Mutating a minibinder against a beta helix protein from Emiliania huxleyi

The target, a right-handed beta helix domain-containing protein: MPCQLLSSRRGNELQRNGGAQIAISGRGTAPLVVGNALREAPAAAGVLCSAGARGCVRSNEIVGAGKAGVRVCEGSSTAVEYNGVRGGGECGISLSSGATSRVAANDVSRNRKAGVLVWGGETRPLLCRNTVHDGEQAGIYLYAAARGVLLRNEVYANAGAGVLITEGAQPLLPESMAWL

The starting design, a 72-residue minibinder: MKIEQGERALKFEYDGAIFYNNLNNPESYLAGAIEAYDYMIKKGTSKKEALKIVLKLLKIFEEHQKKKKKKK

Modelled complex:
């Protein structure tokens, strides 16, 4: 029996919860994680989307996650949009293991690793209209044969390349020479 | 090695890596160029050759800034 964690809360604030994180799991529902303030999730992601999760993570403030602010993996397609993701101990938004999410209009900053990290040969997100800045490594980093589409992202003031691509990743950047 | 210049970014390809460095923000461009230098050293390029390439990247940035001033 698949475990499906549903979380749909508006205007809530979550602080210093050592074991509490918002997790979306499984293909059975499309939960909405909207308008939350998530702070200081030591040793954990702010929002985890896994096991084919759908739904939407929208308009949340995610600050100080011990790992990724938002992690999308295991074939999940959860939309991630209009979030503030900052001050994380690792990357801001991480996509892997076949994730296909639309990641749009997020403000990703001051994370200790890449702002947005995409890896794995079946991972194919759409990254559009995000602002990725003031991070400690590359703004957007794709590797390990990852694919996807990057369109109209604003990437600046990171301590590495705006977009870095290695290890056979092959994203499409239709307007990169005009829009980065 | 390939270098392609657009309006907002320079695309630098070297030994399996691609760097898109922001032409409209000096600190971002420099950060990307330094990251590329470190990558070239890690892949076995001599310091002399890696520096020569980085200087070329910086010259491209300088020329880009001059073109922007002339349009004023």

The site lay near the end of the target sequence. It comprised a strand from Glu154 to Tyr156, a loop of mostly small residues from Ala157 to Ala161, a strand from Gly162 to Ile165, and a short helix around Met177. The binder's third strand paired with the target's Gly162 to Ile165 strand, its helix lay against the loop, and its first two strands and their connecting loop sat near Met177. All structures and outcomes here were computed, and none was verified by experiment.

1. Asn22 to Val was evaluated for its effect on binding, and the prediction was neutral. In the binder's third strand, Asn22 had hydrogen-bonded to the backbone of target Val155. Valine's side chain cannot form that bond and only grazed target Val155 and Gly162, which suggested that the bond was worth little. The starting design was retained.

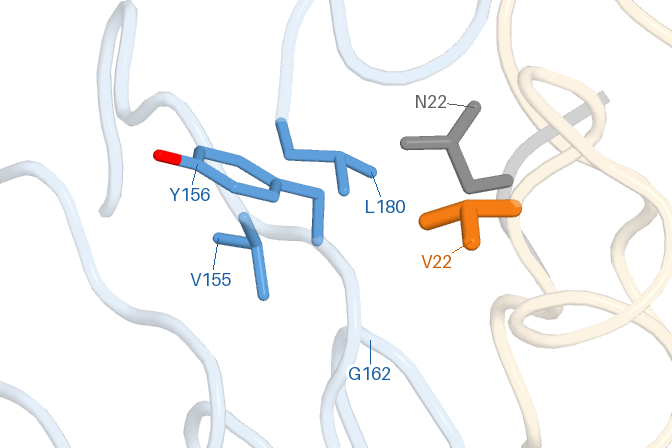
Asn22 to Val, with the old side chain in gray, the new one in orange, and target Val155, Tyr156, Gly162 and Leu180 in blue. Throughout, dashed lines are the polar contacts of just the one model drawn; the text follows the consensus of the predictions, so the two can differ.

2. On a quick pass, Glu35 to Gln seemed to help predicted binding. Before and after, this binder helix residue rested on target Gly160 and hydrogen-bonded to the backbone of Ala161, so the contacts alone did not explain the gain. A neutral amide may be easier to bury against a backbone than a charged carboxylate, and it can donate hydrogen bonds as well as accept them. Gln35 was carried forward.

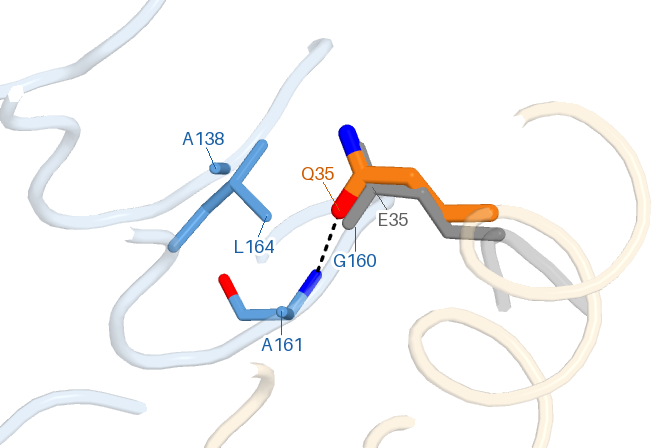
Glu35 to Gln, beside target Ala138, Gly160, Ala161 and Leu164.

3. With Gln5 to Val, Asn24 to Arg and Ile41 to Leu, predicted binding improved relative to the best design so far. Binder loop residue Asn24 had made no lasting contact, whereas the longer, positive arginine formed a salt bridge with target Glu154 and a hydrogen bond to the backbone of Val155. Binder position 5 still only brushed target Met177, position 41 stayed off the interface, and binder Tyr20 gained contact with target Ile165. Arginine was a plausible contributor, though it was not tested alone. All three mutations were kept.

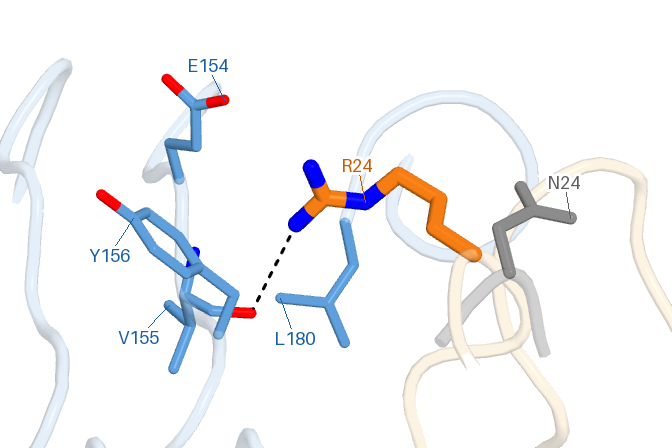
Asn24 to Arg, beside target Glu154, Val155, Tyr156 and Leu180.

4. For the binder in complex with the target, Phe19 to Ile was predicted to reduce affinity sharply. From the third strand, the phenylalanine had covered target Ala161 and Leu164, while isoleucine reached only Leu164. A broad, flat ring probably spanned this hydrophobic patch better than a shorter, branched side chain. Phe19 stayed.

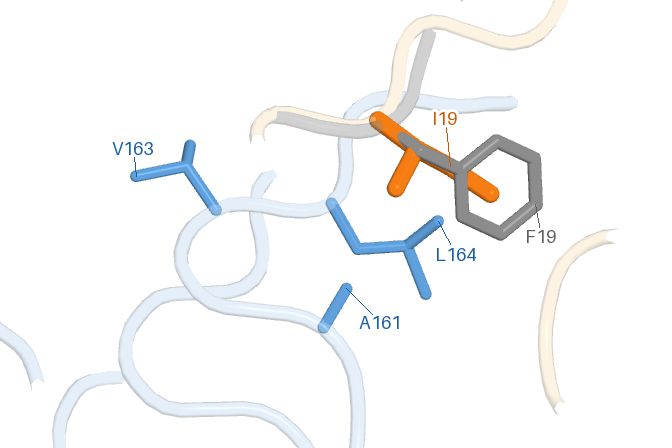
Phe19 to Ile, with target Ala161, Val163 and Leu164.

5. Arg8 to Leu, Leu10 to Met and Ala17 to Leu were evaluated together, and the prediction was strongly unfavorable. Binder loop residue Arg8 had shared a backbone hydrogen bond with target Met177 and lain against Ala178 and Trp179. Binder strand residues Leu10 and Ala17 had only skimmed the target. The variant could not be placed reliably, leaving the cause unclear, and it was dropped.

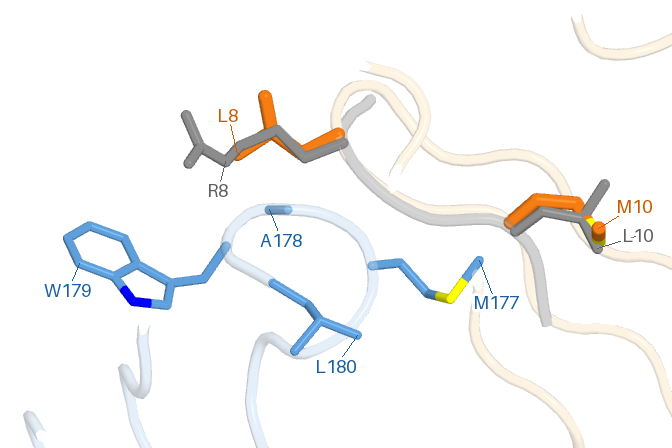
Arg8 to Leu and Leu10 to Met, laid onto the earlier design's pose, with target Met177, Ala178, Trp179 and Leu180.

6. At a glance, Glu7 to Asp seemed binding-neutral in the model. This binder loop position bonded to target Met177 backbone to backbone, which the shorter aspartate could do equally well. Binder Arg8 picked up a hydrogen bond to the backbone of target Ala178, without evident benefit. Glu7 was retained.

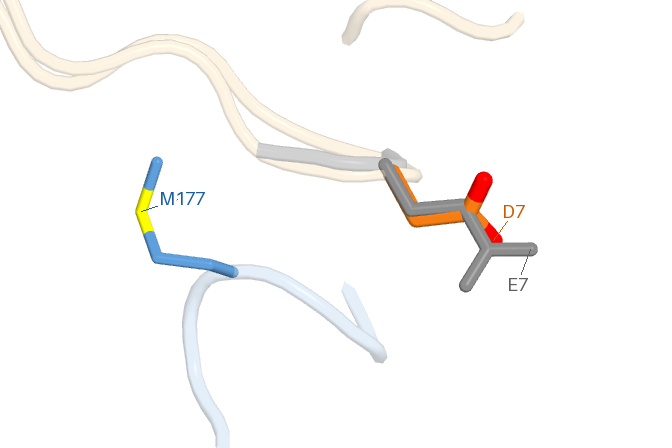
Glu7 to Asp, next to target Met177.

7. With Val5 to Ala, Gly6 to Val and Tyr20 to Glu, predicted binding deteriorated greatly against the best design so far. Binder Tyr20 had paired its backbone with target Gly162 and Val163 while nestling among Val163, Ile165, Leu173, Ser176, Met177 and Leu180. Binder positions 5 and 6 had merely brushed target Met177. No dependable bound structure emerged. Putting a charge in that largely hydrophobic pocket was the likeliest problem, although losing a flexible loop glycine could also have mattered. None of the mutations was kept.

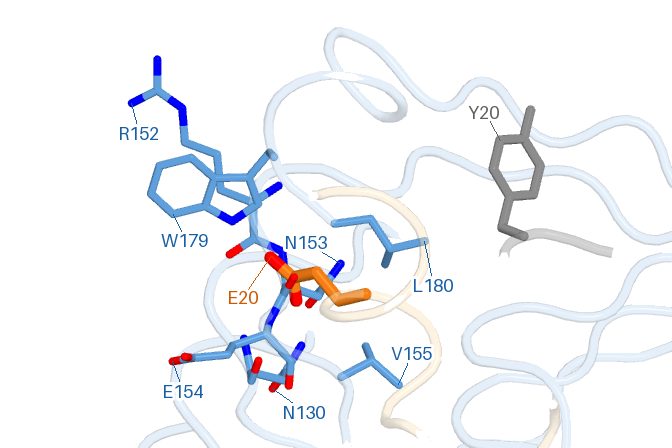
Tyr20 to Glu, laid onto the earlier design's pose, with target Asn130, Arg152, Asn153, Glu154, Val155, Trp179 and Leu180.

8. In the modelled complex, Leu10 to Lys, Phe19 to Tyr and Ser28 to Glu made a strongly affinity-reducing combination. Locally, little changed: Lys10 still grazed target Met177, Tyr19 still covered target Ala161 and Leu164, and Glu28 kept the binder helix's hydrogen bond to the backbone of target Ala157 while also leaning on that residue. Farther away, binder Glu7 and Arg8 lost their backbone bonds to target Met177, and Arg8 came off target Ala178. That loosening may have outweighed a new contact between binder Tyr39 and target Thr166. The variant was discarded.

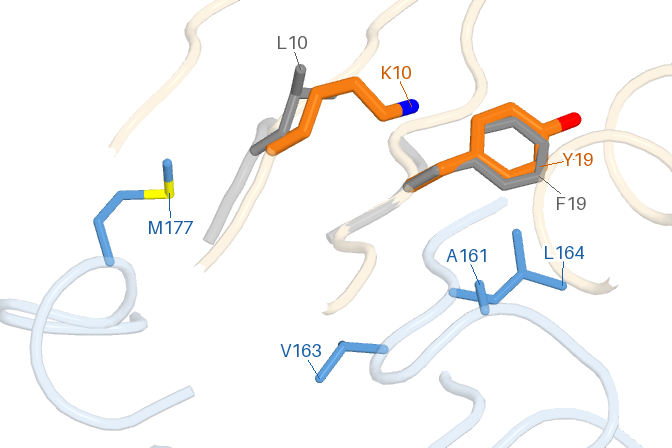
Phe19 to Tyr and Leu10 to Lys, with target Ala161, Val163, Leu164 and Met177.

9. A quick look at Glu27 to Lys and Asp38 to Glu suggested that they helped predicted binding. Neither binder helix position touched the target steadily before or after, so contacts offered no explanation. Glutamate generally suits helices better than aspartate, and the shift in overall charge might have helped, but both ideas were conjecture. The pair was carried forward.

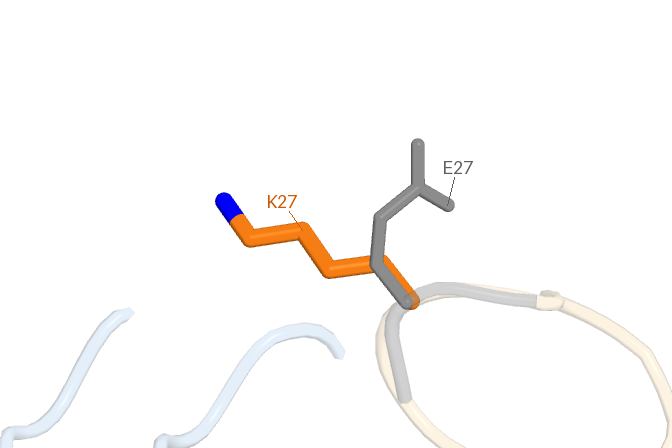
Glu27 to Lys, with no target residue close enough to be drawn.

10. Glu7 to Trp, Gly16 to Thr and Ser28 to Phe left predicted binding far weaker than in the best design so far. Binder Glu7 had bonded to the backbone of target Met177, Ser28 had bonded to that of target Ala157, and loop residue Gly16 had skimmed target Ile165 to Glu167. The model found no convincing placement for the variant. Phenylalanine lacks serine's hydroxyl, and replacing glycine can strain a turn, but the effects could not be separated. All three mutations were dropped.

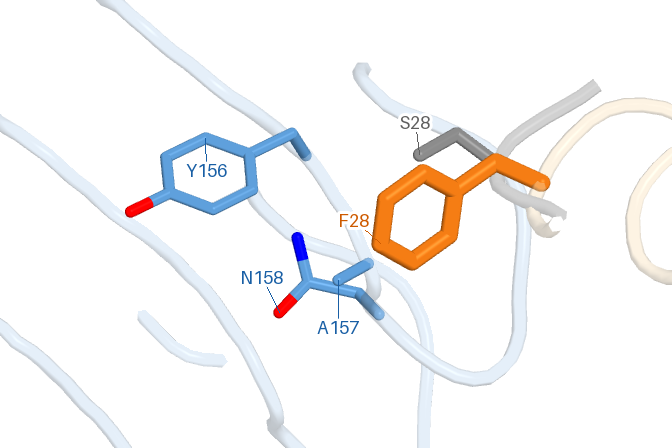
Ser28 to Phe, laid onto the earlier design's pose, with target Tyr156, Ala157 and Asn158.

11. For the bound complex, Asn21 to Leu, Ser28 to Asp and Ile34 to Lys were predicted to enhance affinity. In the binder's third strand, Asn21 had hardly reached target Ala161 and Gly162, whereas leucine settled against Ala161. Asp28 preserved the hydrogen bond to the backbone of target Ala157 and added contact with Tyr156. Binder helix position 34 remained off the interface. Either new contact could have contributed by filling out the fit around the target's loop, and all three mutations were kept.

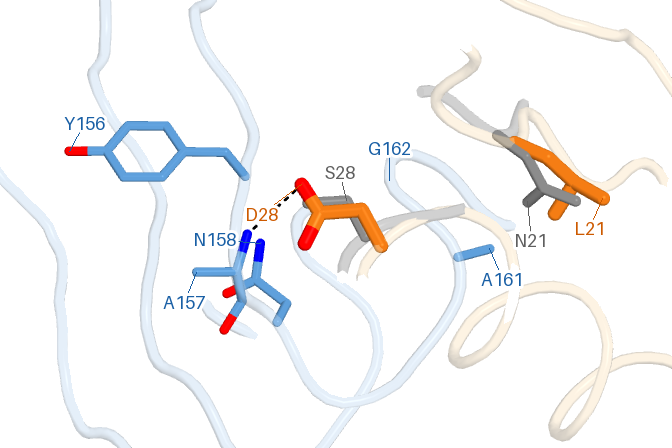
Ser28 to Asp and Asn21 to Leu, with target Tyr156, Ala157, Asn158, Ala161 and Gly162.

12. Asp28 to Trp and Gln35 to Leu were assessed as a pair, and the computed verdict was strongly unfavorable. The original residues had tied the binder's helix to the backbone of target Ala157 and Ala161, while resting on Tyr156 and Gly160. The variant had no trustworthy bound arrangement. Exposed backbone needs polar partners, so hydrophobic replacements, one of them very bulky, probably suited this loop poorly. Asp28 and Gln35 stayed.

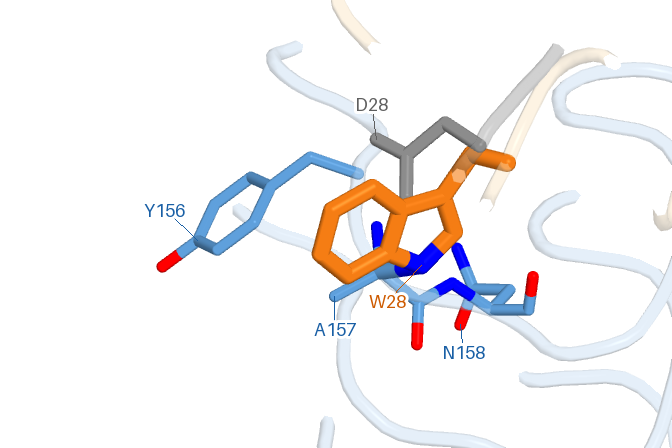
Asp28 to Trp, beside target Tyr156, Ala157 and Asn158.

13. On a quick pass, Arg8 to Ala seemed neutral for predicted binding. By this stage binder Arg8 also formed a salt bridge with target Glu154. Alanine gave that up, along with a hydrogen bond to the backbone of target Ala178 and contact with Trp179, and binder Ala9 came away from target Leu180. The backbone bond to target Met177 and contact with Ala178 survived, suggesting that this loop's main chain mattered more than the long side chain. The mutation was not adopted.

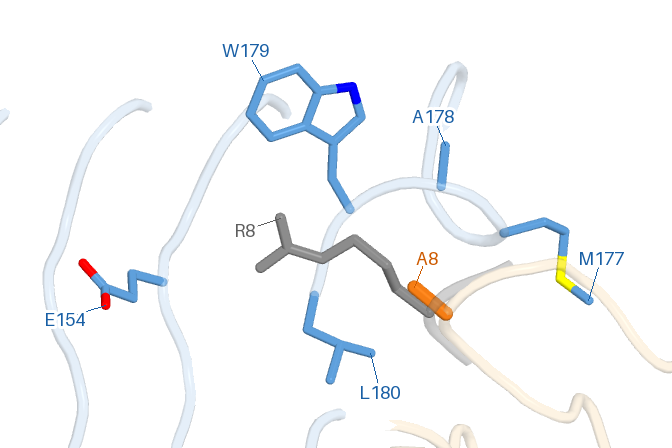
Arg8 to Ala, with target Glu154, Met177, Ala178, Trp179 and Leu180.

14. With Lys11 to Asp, Phe19 to Tyr and Arg24 to Gln, predicted binding deteriorated relative to the best design so far. Lys11, in the binder's second strand, had lain against target Met177, a contact the short aspartate lost. Gln24 gave up arginine's salt bridge with target Glu154 and its hydrogen bond to the backbone of Leu180. Tyr19 still covered target Ala161 and Leu164, but as in variant 8, binder Tyr39 met target Thr166 while binder Glu7 and Arg8 lost their backbone bonds to target Met177. The recurrence hinted that the added hydroxyl shifted the binder, although Tyr19 was never tested alone. The variant was set aside.

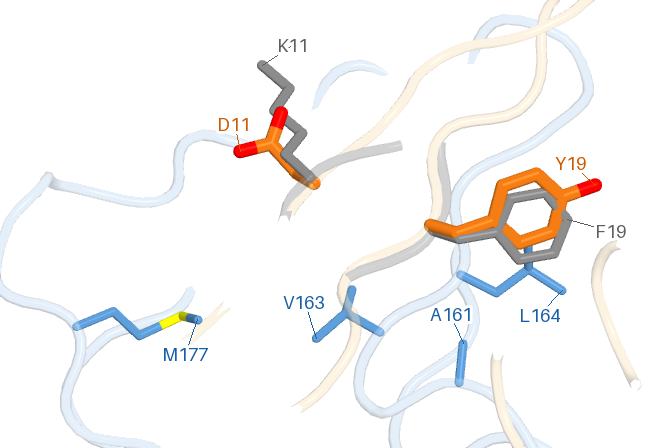
Phe19 to Tyr and Lys11 to Asp, with target Ala161, Val163, Leu164 and Met177.

15. In complex with the target, the variant carrying Asp28 to Pro and Gln35 to Arg had much lower computed affinity. Proline touched target Ala157 but lost the hydrogen bond there and the contact with Tyr156. Arginine bonded to the backbone of target Ala159, giving up glutamine's hold on Gly160 and Ala161. Binder Glu7 and Arg8 also lost their backbone bonds to target Met177, and Arg8 left target Ala178, so changes on the helix may have disturbed the seating of the whole binder. Neither mutation was kept.

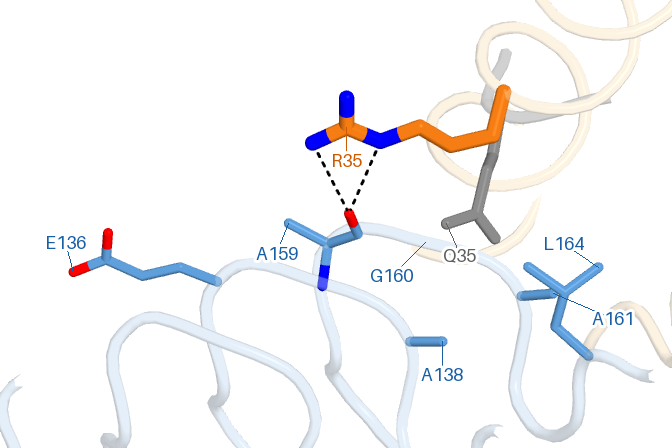
Gln35 to Arg, with target Glu136, Ala138, Ala159, Gly160, Ala161 and Leu164.

16. Tyr20 to Asn, Gly32 to Met and Gln35 to Thr were evaluated for binding, and the predicted effect was strongly unfavorable. No reliable complex was obtained, so only the old contacts offered clues. Asparagine was probably too small and polar for the pocket that binder Tyr20 had filled. Binder helix residue Gly32 had sat just against target Gly160 and Ala161, perhaps leaving no room for methionine, and threonine may have been too short to replace Gln35's bond to target Ala161. The variant was dropped.

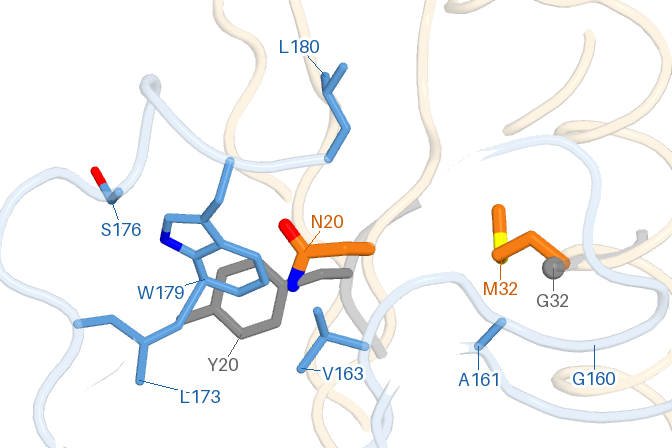
Tyr20 to Asn and Gly32 to Met, laid onto the earlier design's pose, with target Gly160, Ala161, Val163, Leu173, Ser176, Trp179 and Leu180.

17. At a glance, Ala17 to Gly and Arg24 to Asn seemed to leave predicted binding about the same. Binder position 17 still only skimmed target Ile165 and Thr166, while Asn24 lost the salt bridge with target Glu154 and the bond to the backbone of Leu180. Arg24 thus looked dispensable here, a reason for caution in crediting it for variant 3. Binder Arg8 also reached target Glu154 in the best design so far, so either arginine may have covered for the other. The mutations were not adopted.

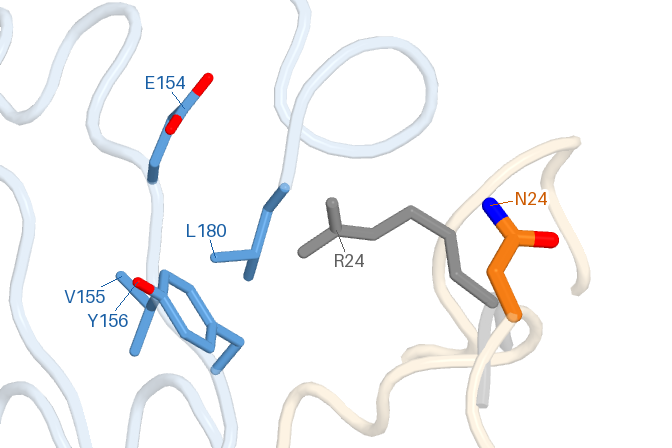
Arg24 to Asn, beside target Glu154, Val155, Tyr156 and Leu180.

The best design overall was variant 11: MKIEVGERALKFEYDGAIFYLNLRNPKDYLAGAKQAYEYMLKKGTSKKEALKIVLKLLKIFEEHQKKKKKKK

It carried Gln5 to Val, Asn21 to Leu, Asn24 to Arg, Glu27 to Lys, Ser28 to Asp, Ile34 to Lys, Glu35 to Gln, Asp38 to Glu and Ile41 to Leu. It was predicted to bind far better than the starting design, and its interface was modelled with confidence.

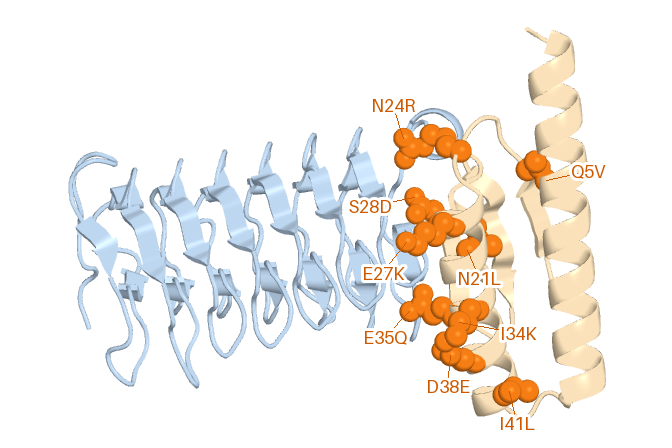
The final complex, with the target in pale blue, the binder in pale orange, and side chains that differ from the start as orange spheres.

The predictions favored a binder that paired a strand with target Gly162 to Ile165, through the backbones of binder Ile18 and Tyr20, and lined that strand with hydrophobic side chains. Phe19 over target Ala161 and Leu164 had direct support from a single mutation. The case for a large aromatic at position 20, in the pocket around target Val163, Leu173 and Met177, and for leucine at position 21, came from combined mutations.

Along the binder's helix, the predictions favored polar side chains sized to meet the backbone of the target's loop: glutamine at 35 and a short residue such as aspartate at 28, with small Ala31 and Gly32 between them. They also favored keeping the backbone of binder positions 7 and 8 against target Met177, with Lys11 alongside, while either salt bridge to target Glu154 appeared expendable when removed separately. The changes to avoid were isoleucine at 19 and, less certainly because they came with other mutations, tyrosine at 19, smaller polar or charged residues at 20, aromatics, glutamate or proline at 28, bulk at 32, and leucine, arginine or threonine at 35.